A protein surface that mixes oily side chains with charged ones poses a double problem: a binder must cover the nonpolar parts while leaving the charges either water or a suitable partner. The target here, a SAM domain-containing protein from Rhizopus, presented such a mixture along its helices and loops, and the binder was a nanobody. Every structure and outcome below came from computation, and none was confirmed by experiment.

Target sequence: MEEEFCCNCDSYSKHYEFEGKKQIEVFLDIHDLSQYYDTFINEGFDRILSLLDITESDLISLNVKRGHRRLLQRAIATVRGVPVSTPIIILPY

Starting nanobody: QVQLVESGGGLVQAGGSLRLSCAASGRPSSNLAMGWFRQAPGKEREFVAVVLRSRGSTDYAHSVKGRFTISRDNAKNTVYLQMNSLKPEDTAVYYCAVLGFRGGQLRPAYWGQGTQVTVSS

A model of the two together, with the target as the first chain:
């Protein structure tokens, strides 16, 4: 019975990890920002790692509404472990 | 509280088809996707298929691609798994799951009780 599959079940999240676009879809859905999905994908923000480094200038150029930019920036800070009690610093560039 | 009720399992000959259903009730605090997992005897639970809430994007385990199709009926809060070209190695208990966001990742948050699928050769 050498065909017994030895499942690395801790890698379940790895096999289960969505490829980049689906991670973006989920992240935007969580924060009610799904309207920007196509805009982000078309501009190459199709990996969560890239999205985490998006700047205010990027968001302005992509016509993301001011309130939605703050929501996204808060969501990103939360991913990075910043407490909600800590103000978000918005860099002008 | 979320309750997930699976149905549609049973005994089928190899090459046959089955359609699983999973009706979700309640209001989960995080319901970003629904999916199917399975557990064969002596093995750990493994991912089978998922459908995302927002755009309906799907993903499948490599072992079932082309044979299984997941779909969702939002009006009924129900997810389906159409299983075609079944093989004996598909024999397992199939679990419906609701997936939520935790630790920056999409992870199962709620599970159904499971439905047995047995594929005879």
């Amino acid at each position: 019975m050498e065909e017994e599959f030895c499942c690395n079940c801790d890698s379940y999240s790895k096999h289960y990890e969505f490829e980049g676009k689906k991670q973006i879809e989920v992240f935007l859905d969580i924060h009610d920002l799904s309207q920007y999905y196509d805009t982000f994908i078309n501009e190459g923000f199709d990996r969560i790692l890239s999205l985490l480094d998006i700047t205010e200038s990027d968001l302005i150029s992509l016509n993301v509404k001011r309130g939605h930019r703050r929501l996204l920036q808060r969501a990103i800070a939360t991913v990075r472990g910043v407490p909600v009690s800590t103000p978000i610093i918005i860099l002008p560039y | 509280q979320v309750q997930l009720v699976e149905s549609g399992g049973g005994l089928v000959q190899a090459g046959g088809s089955l359609r699983l259903s999973c009706a979700a009730s309640g209001r989960p605090s995080s319901n970003l996707a629904m999916g199917w997992f399975r557990q064969a005897p002596g093995k750990e639970r493994e991912f089978v298929a998922v459908v995302l809430r927002s755009r309906g994007s799907t993903d499948y385990a490599h072992s079932v691609k082309g044979r299984f199709t997941i779909s969702r009926d939002n009006a009924k809060n129900t997810v389906y798994l159409q299983m075609n070209s079944l093989k004996p190695e598909d024999t397992a208990v199939y679990y419906c799951a609701v997936l939520g966001f935790r630790g920056g990742q999409l992870r199962p948050a709620y599970w159904g009780q499971g439905t047995q699928v047995t594929v005879s050769s």

A script chose the edits. Each variant was built on and compared with the template, meaning the best design up to that point.

The first variant changed A to P at position 33, in the binder's CDR1 loop, and L to F at position 99, in CDR3. Predicted binding improved. A33 had made no lasting contact, and L99 had only grazed target Y16. In a shifted pose, P33 lay against target F18, V26 and I30, and F99 against Y16 and F18, although binder R53 lost its salt bridge to target D29. Better coverage of nonpolar surface probably explained the gain, but neither edit could be credited alone. Both entered the template.

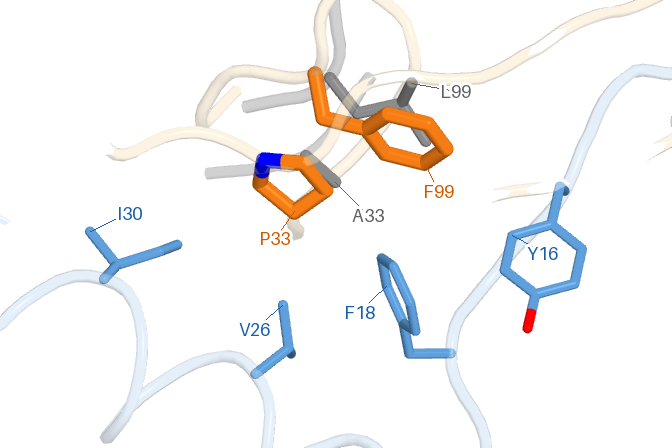
A to P at position 33 and L to F at position 99, with old side chains in gray laid onto the new pose, new ones in orange, and target Y16, F18, V26 and I30 in blue. Each close-up shows one of several predicted models, with close polar atoms joined by dashes; a bond that most other predictions lack is treated as absent in the text.

The variant with S to A at position 57, in CDR2, was predicted to be an impaired binder. S57 had hydrogen-bonded to target K22 and E25, whereas alanine merely brushed E25. Since the two side chains differ only by a hydroxyl, that group appeared to be a useful partner for these charged residues.

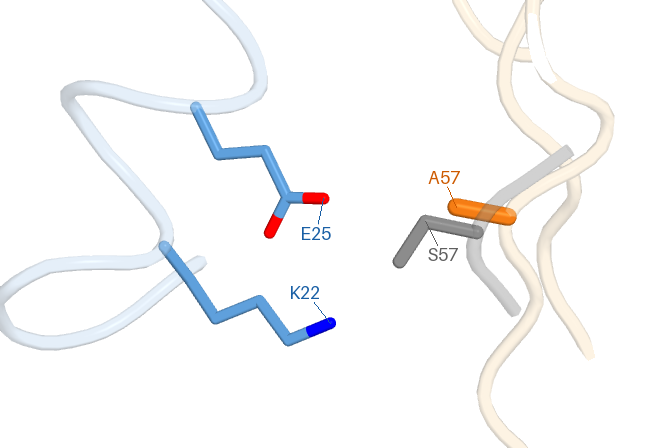
S to A at position 57, with target K22 and E25.

Changing L to G at position 52, in the binder's CDR2, decreased its predicted affinity. The leucine had rested against target F18, E25, V26 and D29. Glycine held none of these contacts, and the pose moved. The leucine's bulk had probably helped to seat the loop, since even acidic residues offer carbon atoms to pack against.

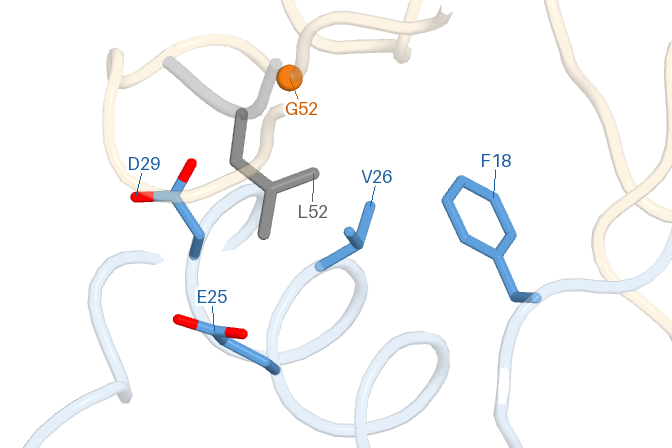
L to G at binder position 52, with target F18, E25, V26 and D29.

With S to G at position 57, modelled binding worsened. The hydrogen bonds to target K22 and E25 disappeared, and binder F101 came away from target I30; new contacts by binder R53 and R107 apparently did not compensate. Alanine and glycine had now fared alike, which pointed to the missing hydroxyl as the shared cause.

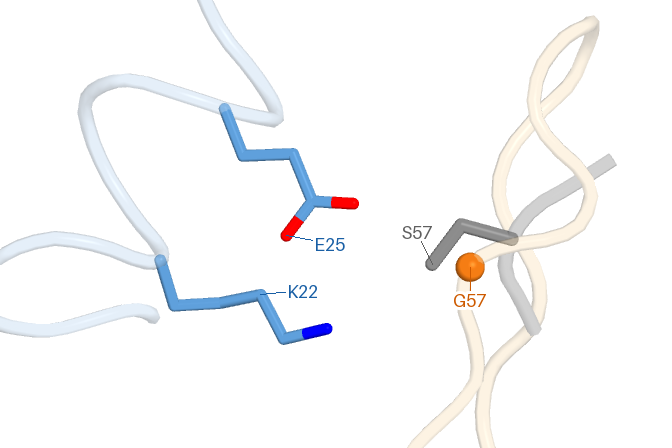
S to G at position 57, with target K22 and E25.

The variant combining N to L at position 31, in CDR1, with F to E at position 99 was predicted to be a severely impaired binder. In the template, N31 had lightly touched target D29 and I30, and F99 had leaned on Y16 and F18. The variant could not be placed reliably, so its contacts were unknown. Burying a carboxylate against aromatic rings would plausibly be costly, but the edit at position 31 may also have contributed.

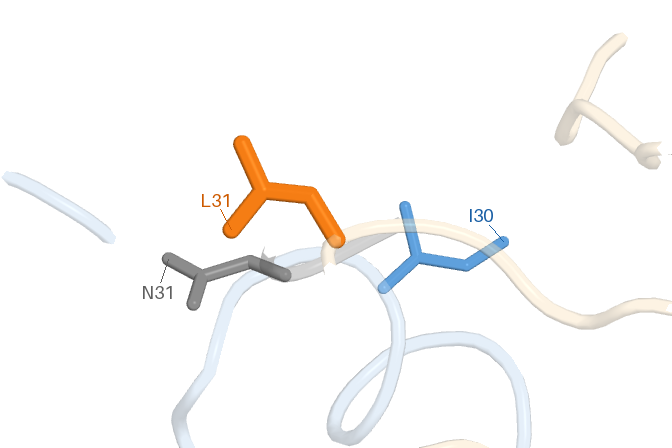
N to L at position 31, with target I30.

Introducing D to N at position 59, in CDR2, and G to D at position 104, in CDR3, decreased the computed affinity. N59 preserved the hydrogen bond to target Y16. Where G104 had grazed target V79, D104 skimmed target I48, L49, L52 and V79, and binder L32 lost contact with target I30. A charge among such nonpolar neighbours seemed the likelier fault, though the edits were not separated.

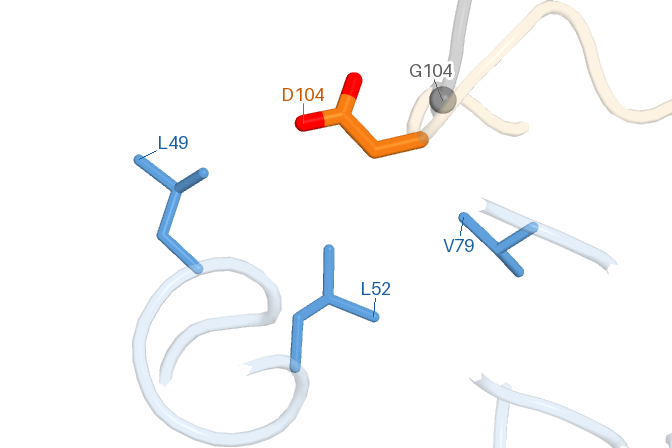
G to D at position 104, with the old binder laid onto the new pose beside target L49, L52 and V79.

After R to G at position 53 and S to N at position 54, both in CDR2, predicted binding held about steady. The backbone hydrogen bonds from these positions to target D29 were lost, as was the salt bridge from R53 to target D32, leaving N54 resting on D29. As the pose shifted, binder N31 bonded to the backbone of D29, and binder F101 met target V26 and I48. These gains may have offset the losses. The template stayed as it was.

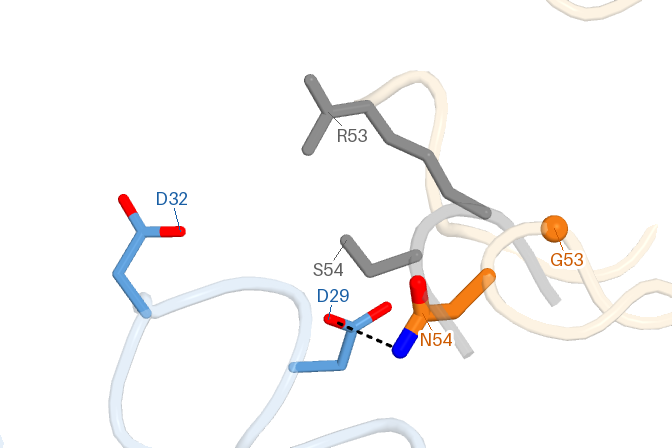
R to G at position 53 and S to N at position 54, with target D29 and D32.

The variant with G to T at position 104 and A to L at position 109, both in CDR3, was predicted to be an improved binder. T104 settled against target I48, where glycine had offered only a glancing touch on V79. Position 109 had no stable contact before or after. The pose shifted, with framework residue F37 moving from target Y16 to Y12 and CDR2 gaining hydrogen bonds to target D29. A small, uncharged side chain plausibly suited the surface at I48, although an indirect effect of L109 could not be excluded. Both edits were carried forward.

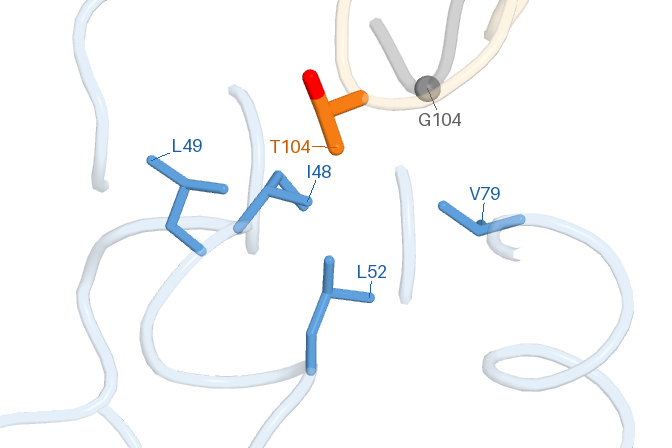
G to T at position 104, with the old binder laid onto the new pose beside target I48, L49, L52 and V79.

Changing P to T at position 28, in CDR1, left the predicted affinity essentially unchanged. Neither residue engaged the target, which probably explained the tolerance. Contacts gained elsewhere, including binder F101 against target Q23, brought no evident benefit, and the edit was not kept.

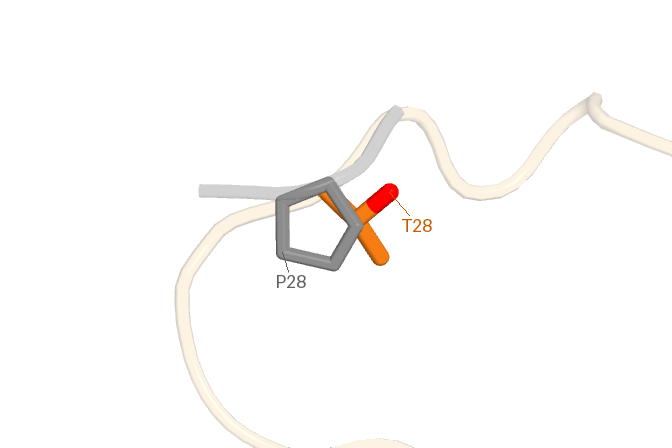
P to T at position 28, with no target residue near enough to be drawn.

With R to H at position 55, in CDR2, and F to M at position 101, in CDR3, modelled binding worsened greatly. H55 lay against target S34 as the arginine had. M101 retained target V26, F27 and I30 but lacked the ring's contact with I48. The pose moved, binder N31 lost its hydrogen bond to the backbone of I30, and binder F37 and P108 left target Y12. Losing the broad aromatic ring may have unsettled the fit, but the local changes did not fully explain so large a drop or assign it to one edit.

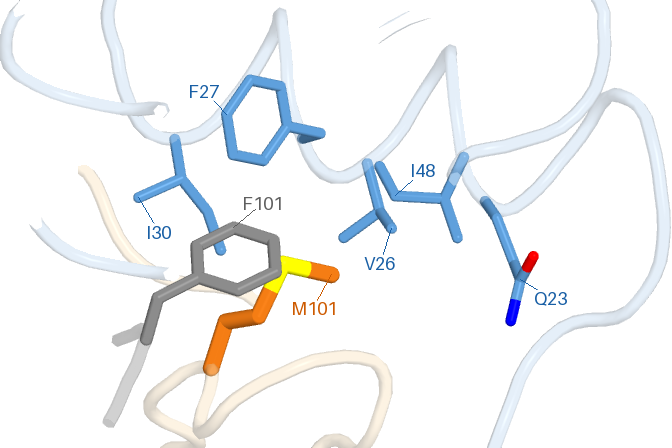
F to M at position 101, with target Q23, V26, F27, I30 and I48.

The variant pairing S to G at position 54 with F to M at position 101 was predicted to be an impaired binder. G54 bonded to target D29 through its backbone, replacing the serine's hydrogen bond. In an altered pose, M101 kept target I30 but gave up V26, F27 and I48, while binder R55 gained a salt bridge to target D38. Methionine was common to this variant and the previous one, which cast suspicion on it without isolating it.

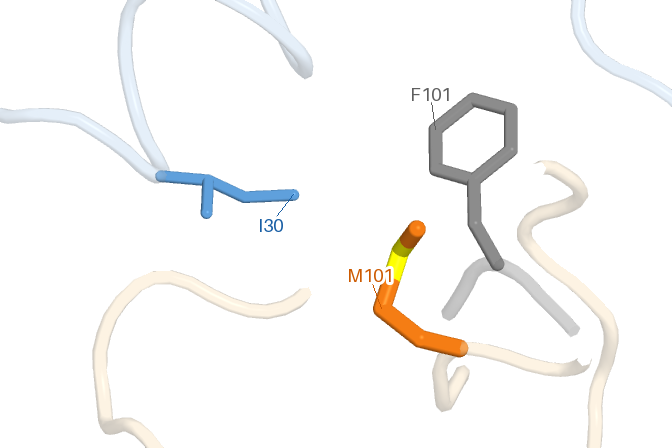
F to M at position 101, with the old binder laid onto the new pose beside target I30.

Introducing T to L at position 104 decreased the expected affinity. The leucine reached target L52 and V79 instead of I48. The pose shifted, parting binder F101 from target I48 and binder L106 from target Q23. Although its chemistry matched the nonpolar surroundings, the larger side chain seemed to make its contacts at its neighbours' expense.

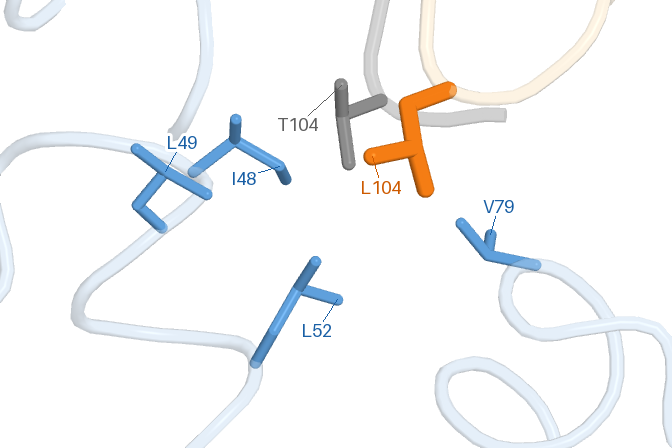
T to L at position 104, with target I48, L49, L52 and V79.

After M to R at position 34, in CDR1, computed binding remained about steady. Neither side chain made a persistent contact with the target. Elsewhere, binder S54 gained a backbone hydrogen bond to target D29, while the salt bridge from binder R53 to target D32 was among the losses. These exchanges apparently mattered little in sum, and the template was retained.

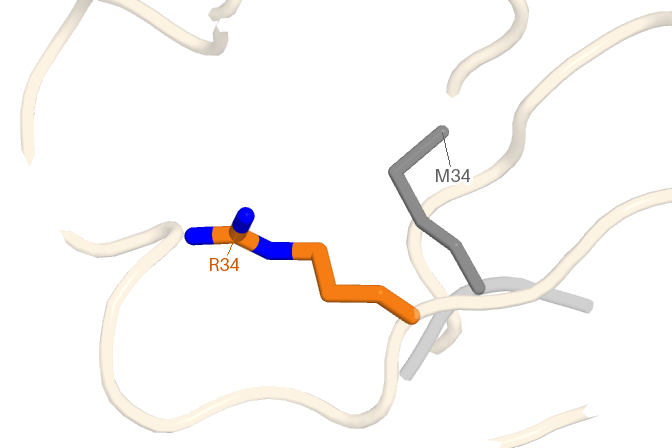
M to R at binder position 34, with no target residue near enough to be drawn.

The variant with L to N at position 32, in CDR1, was predicted to be an improved binder. N32 lay against target I30 just as the leucine had, so the benefit was probably indirect. Its neighbour N31 gained hydrogen bonds to target D32 and the backbone of D29, and P33 regained target F18, while binder R53 lost its links to D29 and D32. Asparagine may have let CDR1 sit more favorably beside these acidic residues. This variant became the template.

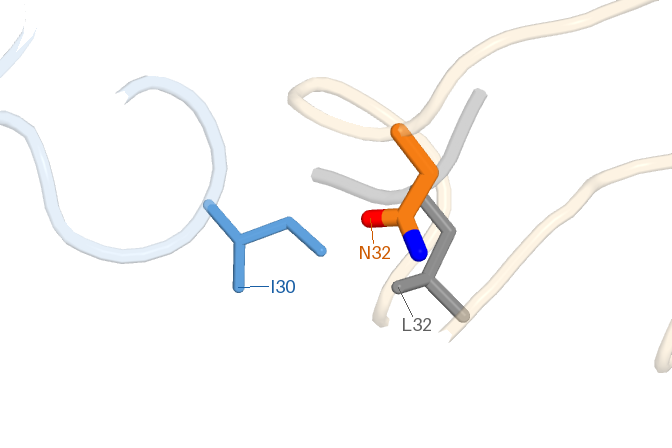
L to N at binder position 32, with target I30.

Introducing R to Y at position 55 and D to G at position 59 decreased the predicted affinity. In this template R55 lay along target E25 and Y37 and formed a salt bridge with D38, whereas tyrosine found no steady partner. D59 had both bonded to and rested on target Y16, which glycine scarcely reached. Either loss could have accounted for the result, despite a new salt bridge from binder R53 to target D29.

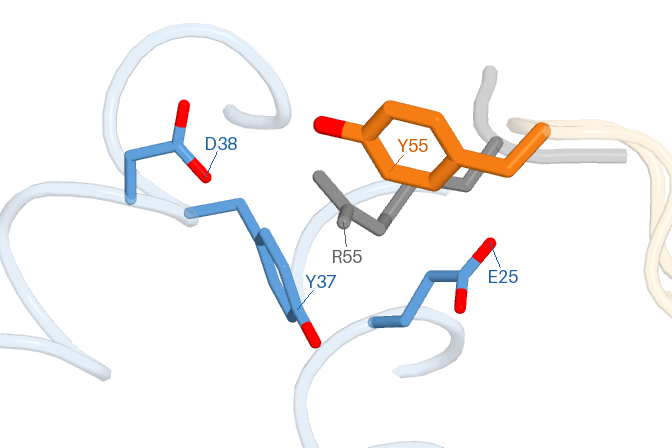
R to Y at position 55, with target E25, Y37 and D38.

With P to A at position 33 and F to L at position 99, which restored the starting residues, modelled binding worsened. P33 had covered target F18 and V26, but alanine only brushed V26. L99 kept the contact with F18. The pose shifted, and binder N32 and V50 came away from target I30 and Y16 respectively. The contacts suggested that proline mattered more in this setting, though the pair was again changed together.

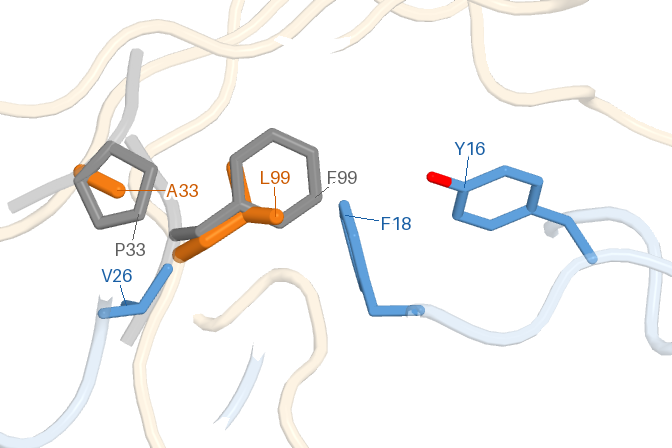
P to A at position 33 and F to L at position 99, with target Y16, F18 and V26.

The variant with S to G at position 54 and G to K at position 56, both in CDR2, was predicted to be a roughly equivalent binder. G54 lost the side-chain hydrogen bond to target D29 but kept the backbone one. K56, like the glycine before it, only grazed target E25 and formed no salt bridge. The serine hydroxyl thus appeared dispensable, at least in this pairing. Neither edit was adopted.

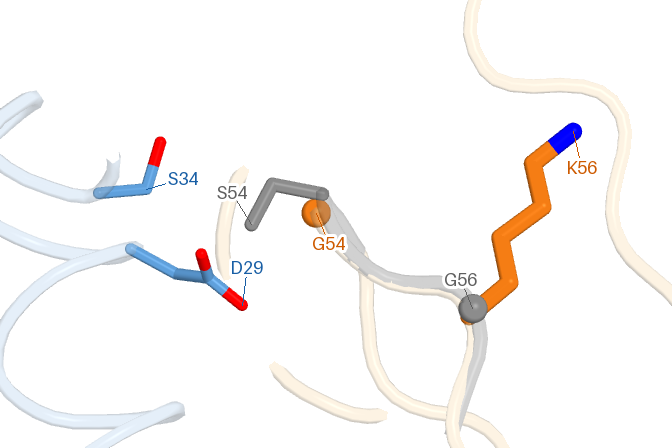
S to G at position 54 and G to K at position 56, with target D29 and S34.

Introducing G to N at position 56 and F to V at position 101 decreased the computed affinity. Position 56 remained in marginal contact with target E25. F101 had spanned target V26, F27, I30 and I48, of which valine reached only I30. The shorter side chain was the more probable cause, in keeping with the methionine variants, although it too was not tested alone.

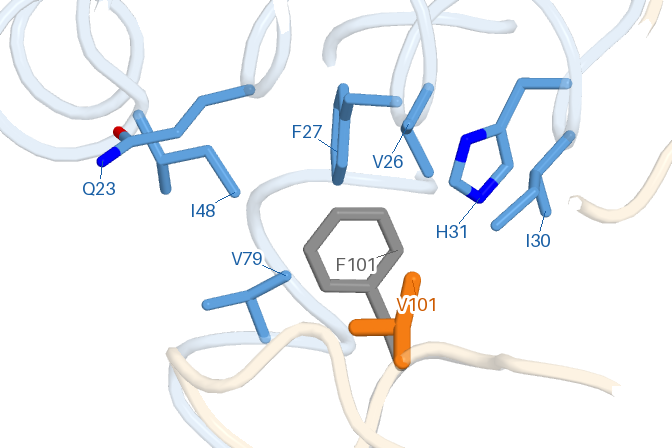
F to V at position 101, with target residues including V26, F27, I30 and I48.

After L to I at position 106, in CDR3, predicted binding held about steady. Both isomers fitted against target F18, Q23 and V26, suggesting that this spot accepted either branching pattern at the same nonpolar volume. The edit was not carried forward.

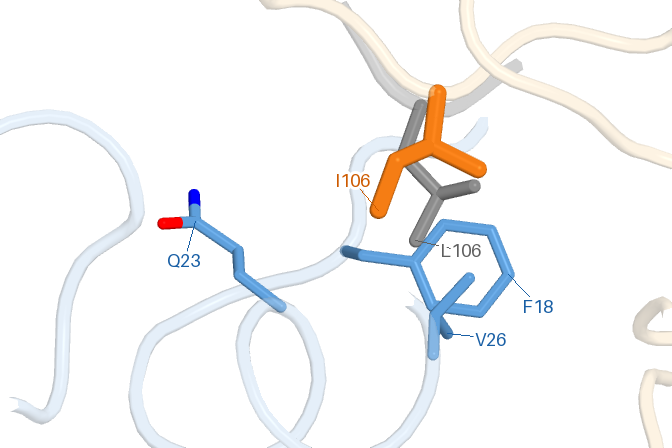
L to I at position 106, with target F18, Q23 and V26.

The best design overall was therefore the template established by L to N at position 32. It also carried A to P at position 33, L to F at position 99, G to T at position 104 and A to L at position 109. It was predicted to bind far better than the starting nanobody, and its interface was modelled with confidence.

Final nanobody: QVQLVESGGGLVQAGGSLRLSCAASGRPSSNNPMGWFRQAPGKEREFVAVVLRSRGSTDYAHSVKGRFTISRDNAKNTVYLQMNSLKPEDTAVYYCAVFGFRGTQLRPLYWGQGTQVTVSS

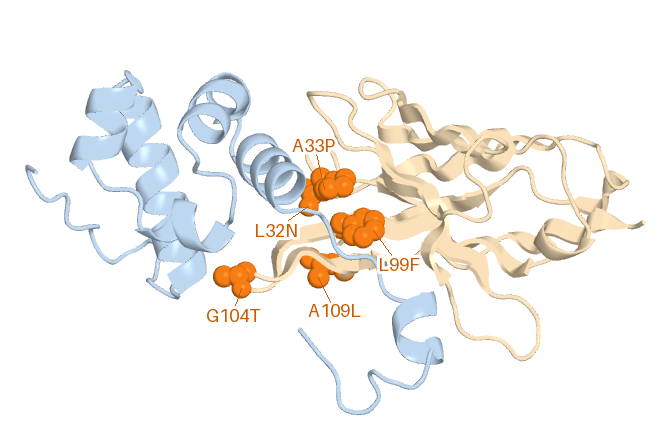
The whole final complex, with the target in pale blue, the binder in pale orange and side chains that differ from the start as orange spheres.

The predictions favored a binder that covered target Y16, F18, V26, F27, I30 and I48 with side chains of fitting size. Proline at binder position 33 and phenylalanine at 99 served as a pair around target F18, supported by leucine at binder position 52 and leucine or isoleucine at 106. Phenylalanine at 101 reached from target V26 to I48, with a compact, uncharged threonine nearby at 104. Binder F47, V50 and D59 covered target Y16.

Around that patch, the predictions favored polar partners for the target's acidic residues: a serine hydroxyl at binder position 57 for E25, arginine at 55 for D38, and asparagine at 31 for D32 and the backbone of D29, apparently helped by asparagine at 32. Binder positions 28, 34, 53, 54 and 56 tolerated certain edits without gain. The predictions weighed against stripping the side chain from binder position 52, removing the hydroxyl at 57 or enlarging 104 to leucine. Less certainly, because the edits came in pairs, they also weighed against replacing the ring at 101 or the arginine at 55, and against placing an acid at 99 or 104, where the target offered largely nonpolar surface.